# Substitutions in a nanobody against a Microbacterium metallo-endopeptidase

The surface covered by this nanobody was largely helical, taking in the target's N-terminal helix, several later helices, a short connecting loop and the C-terminal tail. The target was an ImmA/IrrE family metallo-endopeptidase from Microbacterium resistens, possibly a single domain of it. All structures and binding outcomes described here were computed by a predictive model, and none was measured.

Target sequence: MLTHLISVAEDLGLSVVWRKRAKRGGFHEGSRTIRLNPDQSDRVTISVLTHEIAHAVFGDTYTPYGPARAKQERRADEWAALYLITPERYAAAEERRGVHAAALAFELGVTIELVEGFQRLLQRHGDVTYVSARMGAGQWRHRSGVA

Starting nanobody: QVQLVESGGGLVQAGGSLRLSCAVSGRIRLYRTLGWFRQAPGKEREFVATIDLIDGSTLYADSVKGRFTISRDTAKNMVFLQMNSLKIEDTALYYCAVATGTIRVNGRWREVYGYWGQGTQVTVSS

Co-folded model of the target and the binder:
């Protein structure tokens, strides 16, 4: 997984550098650089790297405005969660562990923030539950494409 | 957003072969799952095949197993559907699509496809 994610970052024209800072990682849009702390678990490293890739995918730029920054962070966690967590793995983890994010994070091999991001995407329509990224108009007309 | 463009459709005799292509805008590796679907006139759209773009695992509808093969070329940002031993029943408009979410229906978790191509027509004649 880590080798794959580094290749994804490189395909996007991003540099990945390893430097210890207070935060586990960061994305700098001007230099197109992802920084990761060394000496983190694979779970943390994979989750953080995917999160920082999401900032590049969305073209996020620094903002001092707290609500806008919070939206950027939530969107990055949600994107990373859908990238790393498959529906089959989530279903199996939920059966074994229940819905508690810390237990699910351990079972799924991701950070708590990504599990919480996945759970925020849960949508319910009667007896149907959806987990999806924010979608444009008309996506629901393609329900027959559910595998 | 991603744009998907299908190509390679056409008219073919039963027992023949076609190769469909799906060109993906941007980087294909940004997506987890890509699928092929088809819709015959007067029928609902049906699942054909999927590929996990990370681990390469595949899934096929029972009606196409052993005849159709899904594959990818990540360097070219393309996914392919090789269709062999074509039958008249395979006549349909074929779509590629990218998964954007998950749905739980009747206790089963399934992928939801949010981005679709316009489709390419496959016509199988006797």
């Amino acid at each position: 997984m880590l080798t794959h994610l580094i290749s994804v970052a490189e395909d996007l024209g991003l540099s990945v550098v390893w430097r210890k800072r207070a935060k586990r990682g960061g994305f700098h849009e001007g230099s197109r650089t992802i920084r990761l702390n060394p000496d983190q678990s694979d779970r943390v490293t994979i989750s953080v790297l995917t999160h920082e890739i999401a900032h590049a995918v969305f073209g996020d730029t620094y903002t001092p405005y707290g609500p806008a920054r919070a939206k950027q962070e939530r969107r990055a966690d949600e994107w990373a969660a859908l990238y790393l967590i498959t529906p089959e793995r989530y279903a199996a983890a939920e059966e074994r562990r229940g819905v508690h994010a810390a237990a699910l994070a351990f079972e799924l091999g991701v950070t708590i923030e990504l599990v919480e991001g996945f759970q925020r995407l849960l949508q319910r329509h009667g007896d149907v539950t959806y987990v999806s990224a924010r979608m444009g108009a008309g996506q629901w007309r393609h329900r027959s494409g559910v595998a | 957003q991603v744009q998907l463009v299908e190509s390679g459709g056409g008219l073919v005799q039963a027992g023949g072969s076609l190769r469909l292509s799906c060109a993906v805008s941007g980087r294909i590796r940004l997506y987890r799952t890509l699928g092929w679907f088809r819709q015959a006139p007067g029928k609902e759209r049906e699942f054909v095949a999927t590929i996990d773009l990370i681990d390469g695992s595949t899934l096929y509808a029972d009606s196409v197993k052993g005849r159709f093969t899904i594959s990818r070329d990540t360097a070219k940002n393309m996914v392919f559907l090789q269709m062999n031993s074509l039958k008249i029943e395979d006549t349909a408009l074929y779509y590629c699509a990218v998964a954007t979410g998950t749905i739980r229906v009747n206790g089963r978790w399934r992928e939801v496809y949010g981005y679709w191509g316009q489709g390419t027509q496959v016509t199988v004649s006797s």

Each round made substitutions in the template, meaning the best design up to that point.

## Round 1: L30A

L30A rendered the binder far less potent in the prediction. In the template, L30 of CDR1 lay against a hydrophobic patch formed by target L12, V57 and W79. Alanine gave no reliable pose, so I could only infer that the starting design depended on leucine reaching that patch.

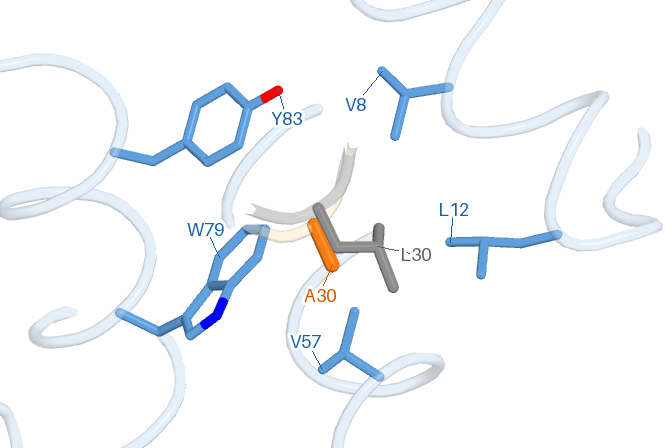
L30A beside target V8, L12, V57, W79 and Y83, with the old side chain gray, the new one orange and target residues blue. These views use one predicted model apiece and draw its polar contacts as dashes; a bond that most other predictions lack is treated as absent in the text.

## Round 2: T102V/R104K

Once T102V/R104K was made, the binder was predicted to grip more tightly than the template. In CDR3, V102 kept threonine's contact with target P87 and added L82, plausibly because a methyl suited those nonpolar neighbours better than a hydroxyl. K104 gave up arginine's salt bridge to target E94 and only grazed D127, V128 and T129. Neither substitution could be credited alone, and both were carried forward.

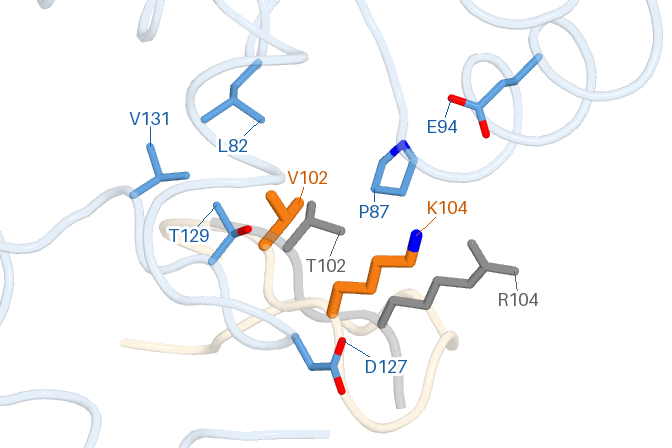
T102V/R104K with target L82, P87, E94, D127, T129 and V131.

## Round 3: L30Y

With L30Y in place, modelled engagement was far worse than the template's. Leucine's packing against target L12, V57 and W79 gave way to an uncertain pose. Tyrosine may have been too bulky for the patch, and leucine stayed.

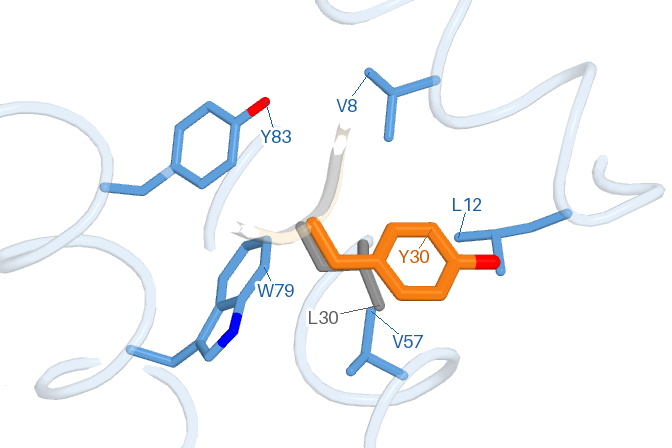
L30Y among target V8, L12, V57, W79 and Y83.

## Round 4: R32S

R32S sharply reduced predicted potency and was dropped. R32 of CDR1 had hydrogen-bonded to the backbone of target Y83 and rested against T86. The serine variant could not be placed with confidence, though so short a side chain was unlikely to reach that backbone.

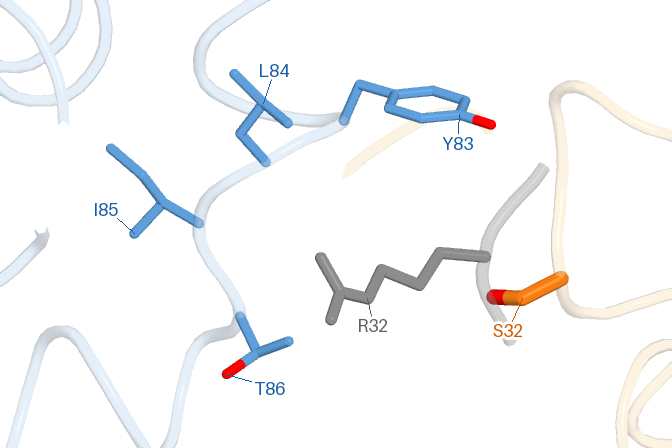
R32S near target Y83, L84, I85 and T86.

## Round 5: T100V

After T100V, the computed grip was looser than the template's. T100 of CDR3 had packed against target M135, whereas valine only brushed target L82 in a shifted pose. The two side chains are similar in size, so the hydroxyl may have helped position this version of the loop. Threonine was retained.

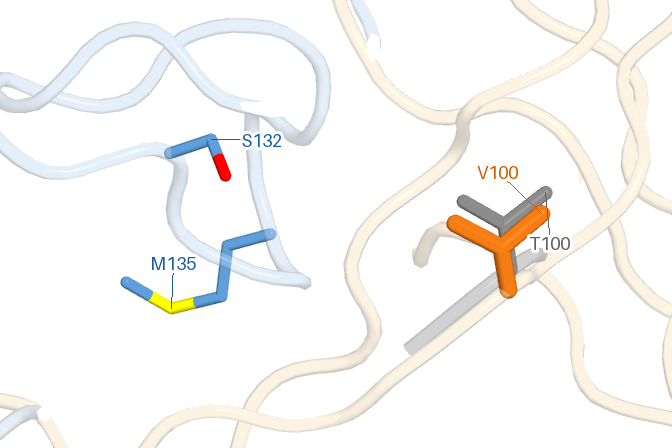
T100V with target S132 and M135.

## Round 6: E111N

With E111N, the target was predicted to be engaged better than by the template. E111 of CDR3 had made only glancing contact with target P87, V146 and A147. Asparagine settled against P87 and formed a main-chain hydrogen bond with A147, which also gained contact with the binder's framework F47. Since A147 ended the modelled target chain, removing a negative charge near its carboxylate may have let the tail approach. N111 joined the template.

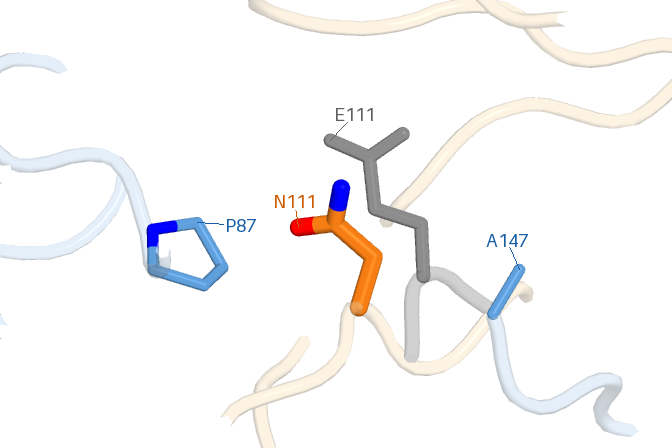
E111N beside target P87 and A147.

## Round 7: R27L/D52S

R27L/D52S left the binder far less potent in the model. In CDR1, R27 had lain against target L12, while leucine met target D11 instead. In CDR2, the faint contact of D52 with target T86 disappeared with serine. The pose moved: binder R29 gained target H4 but lost its hydrogen bond to S7, and binder L30 left target V57 and W79. Leucine seemed a poor partner for an aspartate, but either substitution could have been responsible, and neither was kept.

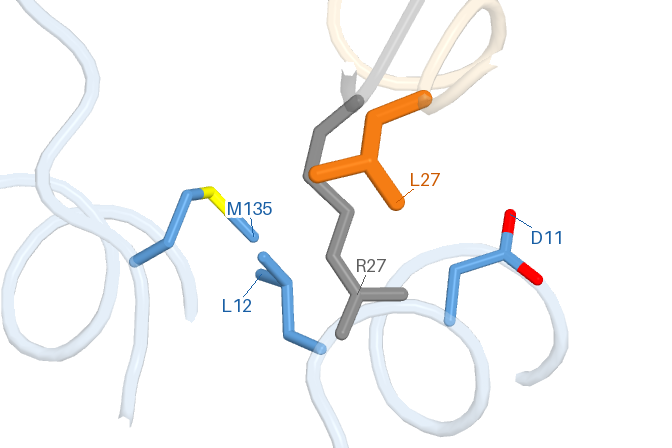
R27L with target D11, L12 and M135.

## Round 8: N111D

Once N111D was made, the expected grip was far looser than the template's. Aspartate still touched target P87 but lost the main-chain bond to A147, and binder R110 came away from target V146 and A147. Both acids had now fared worse than asparagine, which suggested that negative charge was unwelcome beside the tail. N111 stayed.

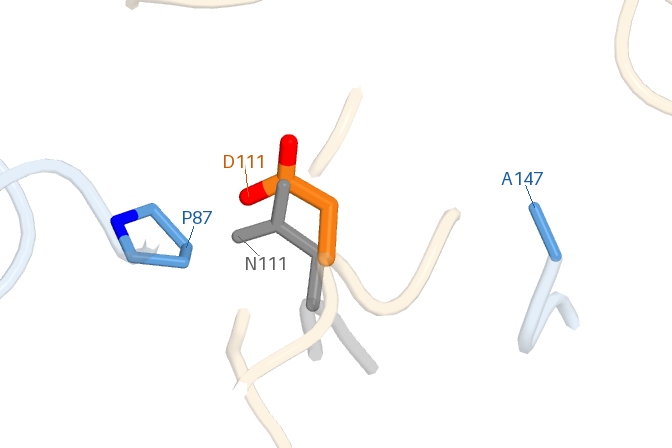
N111D beside target P87 and A147.

## Round 9: W109Y

With W109Y in place, predicted engagement was far better than the template's. W109 of CDR3 had covered target P87, Y90, A91, F118 and L122. Tyrosine kept all of these but F118, and both packed against and hydrogen-bonded to target E94. As the pose adjusted, binder V102 left target P87 and gained L121, binder R32 packed against target Y83, and binder V112 reached target H125.

The smaller ring probably preserved the aromatic packing while offering a hydroxyl to the acidic edge of the site. Y109 was carried forward.

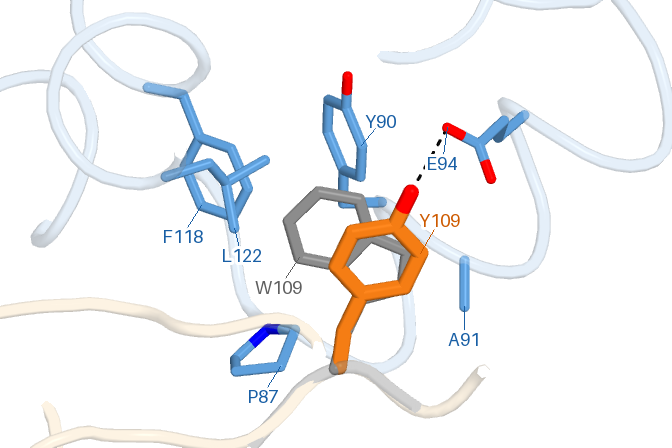
W109Y among target P87, Y90, A91, E94, F118 and L122.

## Round 10: R29H/T100W

R29H/T100W made the binder far less potent by prediction. In CDR1, histidine kept the main-chain bond to target Y83 and contact with V8 and D11, but lost arginine's hydrogen bond to S7 and salt bridge to D11. W100 reached target V57 and W79, perhaps competing with binder L30, which lost V57.

The shifted pose brought new contacts, including binder I103 with target F118, but cost binder R27 its bond to the target D11 backbone and binder R32 its packing against target Y83. The two effects could not be separated, and the pair was discarded.

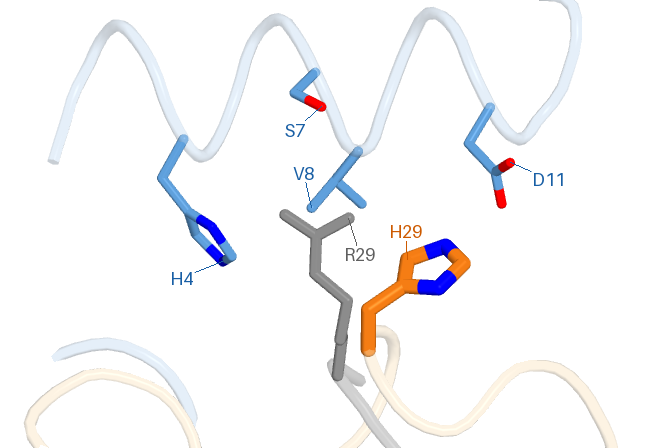
R29H with target H4, S7, V8 and D11.

## Round 11: I103L/Y113F

After I103L/Y113F, the binder was predicted to grip about as tightly as the template. In CDR3, leucine met target H125 and V146 just as isoleucine had. F113 kept the main-chain bond to target G145 and the contact with A147, and also packed against G145. Neither the branching at 103 nor the hydroxyl at 113 appeared critical, and the template was unchanged.

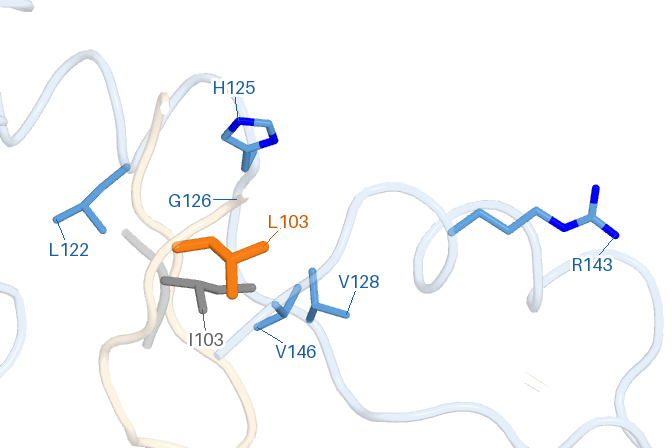
I103L near target L122, H125, G126, V128, R143 and V146.

## Round 12: L30S

With L30S in place, the model engaged the target about as well as the template did. Serine only skimmed target L12, V57 and W79, where leucine had packed, along with Y83. The pose shifted, and binder R27 traded its bond to the target D11 backbone for a salt bridge with D11. Binder R29 lost its own bridge, and binder I54 left target M1.

The contacts did not explain why serine was tolerated when alanine had not been. Possibly the revised CDR3 had made this patch less important. L30 remained in the template.

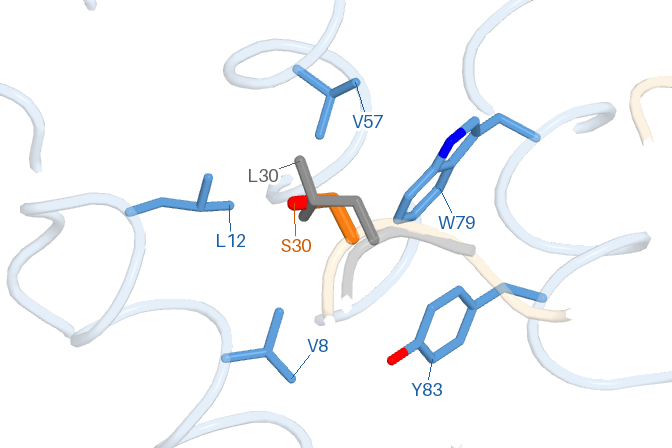
L30S among target V8, L12, V57, W79 and Y83.

## Round 13: T100V

T100V, made on the newer template, rendered the binder neither more nor less potent in the prediction. By now T100 only grazed target L82 and R141, and valine likewise grazed L82. Binder I103 gained target Y130, while binder V112 lost target H125. With its earlier packing against target M135 already gone, threonine presumably had less to lose. The substitution was not adopted.

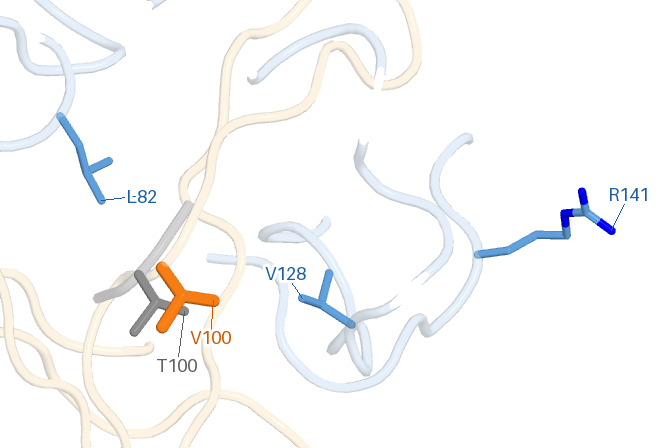
T100V with target L82, V128 and R141.

## Round 14: T100Y/G101F

Once T100Y/G101F was made in CDR3, the modelled grip was looser than the template's. Y100 still scarcely reached target L82, while F101 packed against target H125, which glycine had only brushed. Binder V112 lost H125, binder V102 moved from target L121 back to P87, and binder R32 lost its packing against target Y83. The added rings may have displaced more useful contacts, and neither was kept.

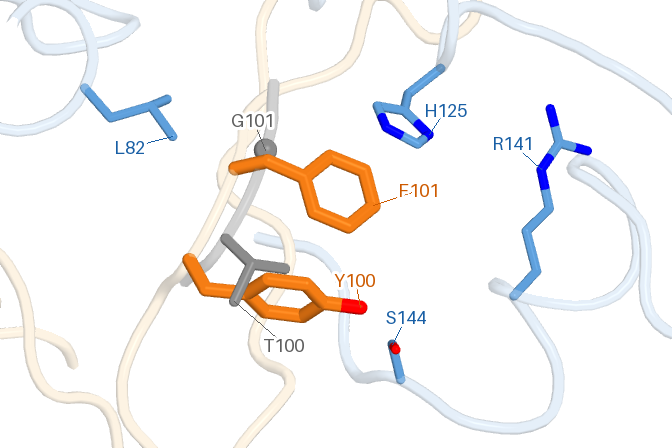
T100Y/G101F with target L82, H125, R141 and S144.

## Round 15: R32S

With R32S in the newer template, computed engagement was far worse. Serine still touched target Y83 but made no hydrogen bond to its backbone, the pose moved, and binder V112 lost target H125. This second large loss from the same substitution pointed to arginine's long reach to that backbone as an anchor. R32 stayed.

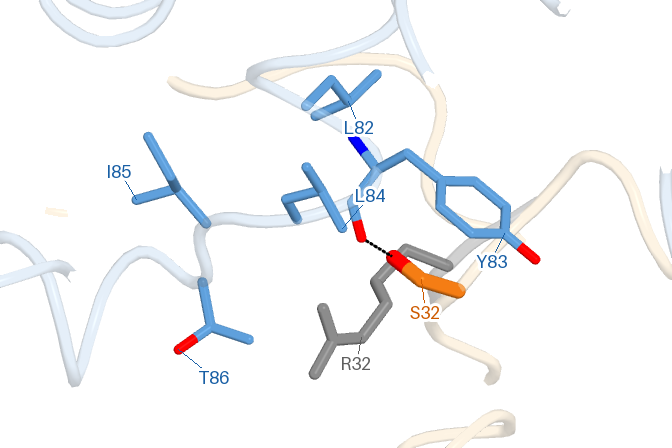
R32S near target L82, Y83, L84, I85 and T86.

## Round 16: I54F/V112P

I54F/V112P greatly lowered predicted potency. In CDR2, phenylalanine kept isoleucine's contacts with target M1 and H4 but lost Y83. In CDR3, proline kept target H125 and added L82 and L121. In the altered pose, binder T100 hydrogen-bonded to target W79 and packed against it and L82, but binder R29 lost its packing against target S7 and V8, and binder L30 left target V57. The CDR3 gains apparently failed to offset the losses elsewhere, and the pair was dropped without either being tested alone.

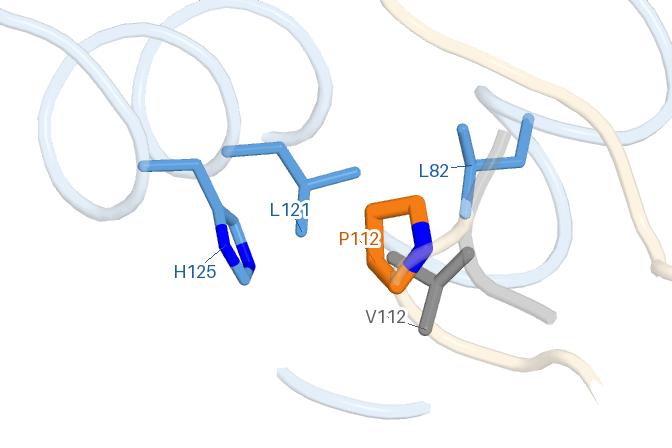
V112P with target L82, L121 and H125, the old binder laid onto the new pose.

## The best design and what the target favored

The best design came from round 9 and carried T102V/R104K/W109Y/E111N, all in CDR3. It was predicted to bind far better than the starting nanobody.

Final sequence: QVQLVESGGGLVQAGGSLRLSCAVSGRIRLYRTLGWFRQAPGKEREFVATIDLIDGSTLYADSVKGRFTISRDTAKNMVFLQMNSLKIEDTALYYCAVATGVIKVNGRYRNVYGYWGQGTQVTVSS

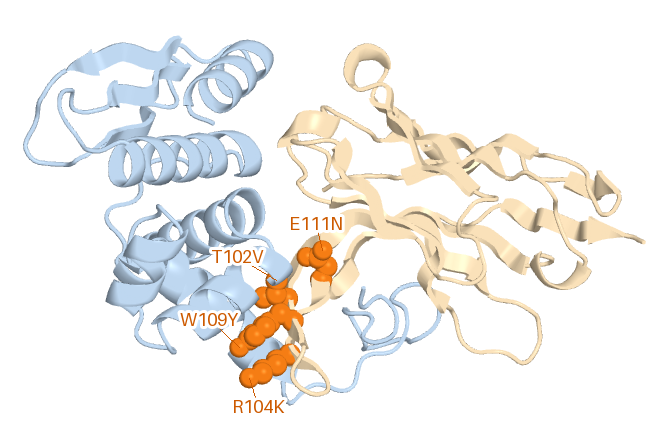
The final complex, with the target pale blue, the binder pale orange and side chains that differ from the start as orange spheres.

In CDR3, the predictions favored tyrosine at 109, with its ring against target P87, Y90, A91 and L122 and a hydrogen bond to E94. They also favored neutral asparagine over either acid at 111, where it and binder Y113 held the target's tail through main-chain bonds. V102 and K104 were favored as a pair, and ended with valine against target F118, L121 and L122 and lysine bridging to target E94. An aliphatic residue at 103 and an aromatic one at 113 tolerated conservative exchange.

In CDR1, the clearest predicted preference was for arginine at 32, reaching the backbone of target Y83. Binder R27 and R29 near target D11, and I54 in CDR2, also seemed worth keeping, though each was changed only in a pair. Leucine was the safest choice at 30, where serine was tolerated in a later template. The predictions argued against shortening 32, placing negative charge at 111, and introducing aromatic bulk at 30 or, on the evidence of paired substitutions, at 54, 100 and 101.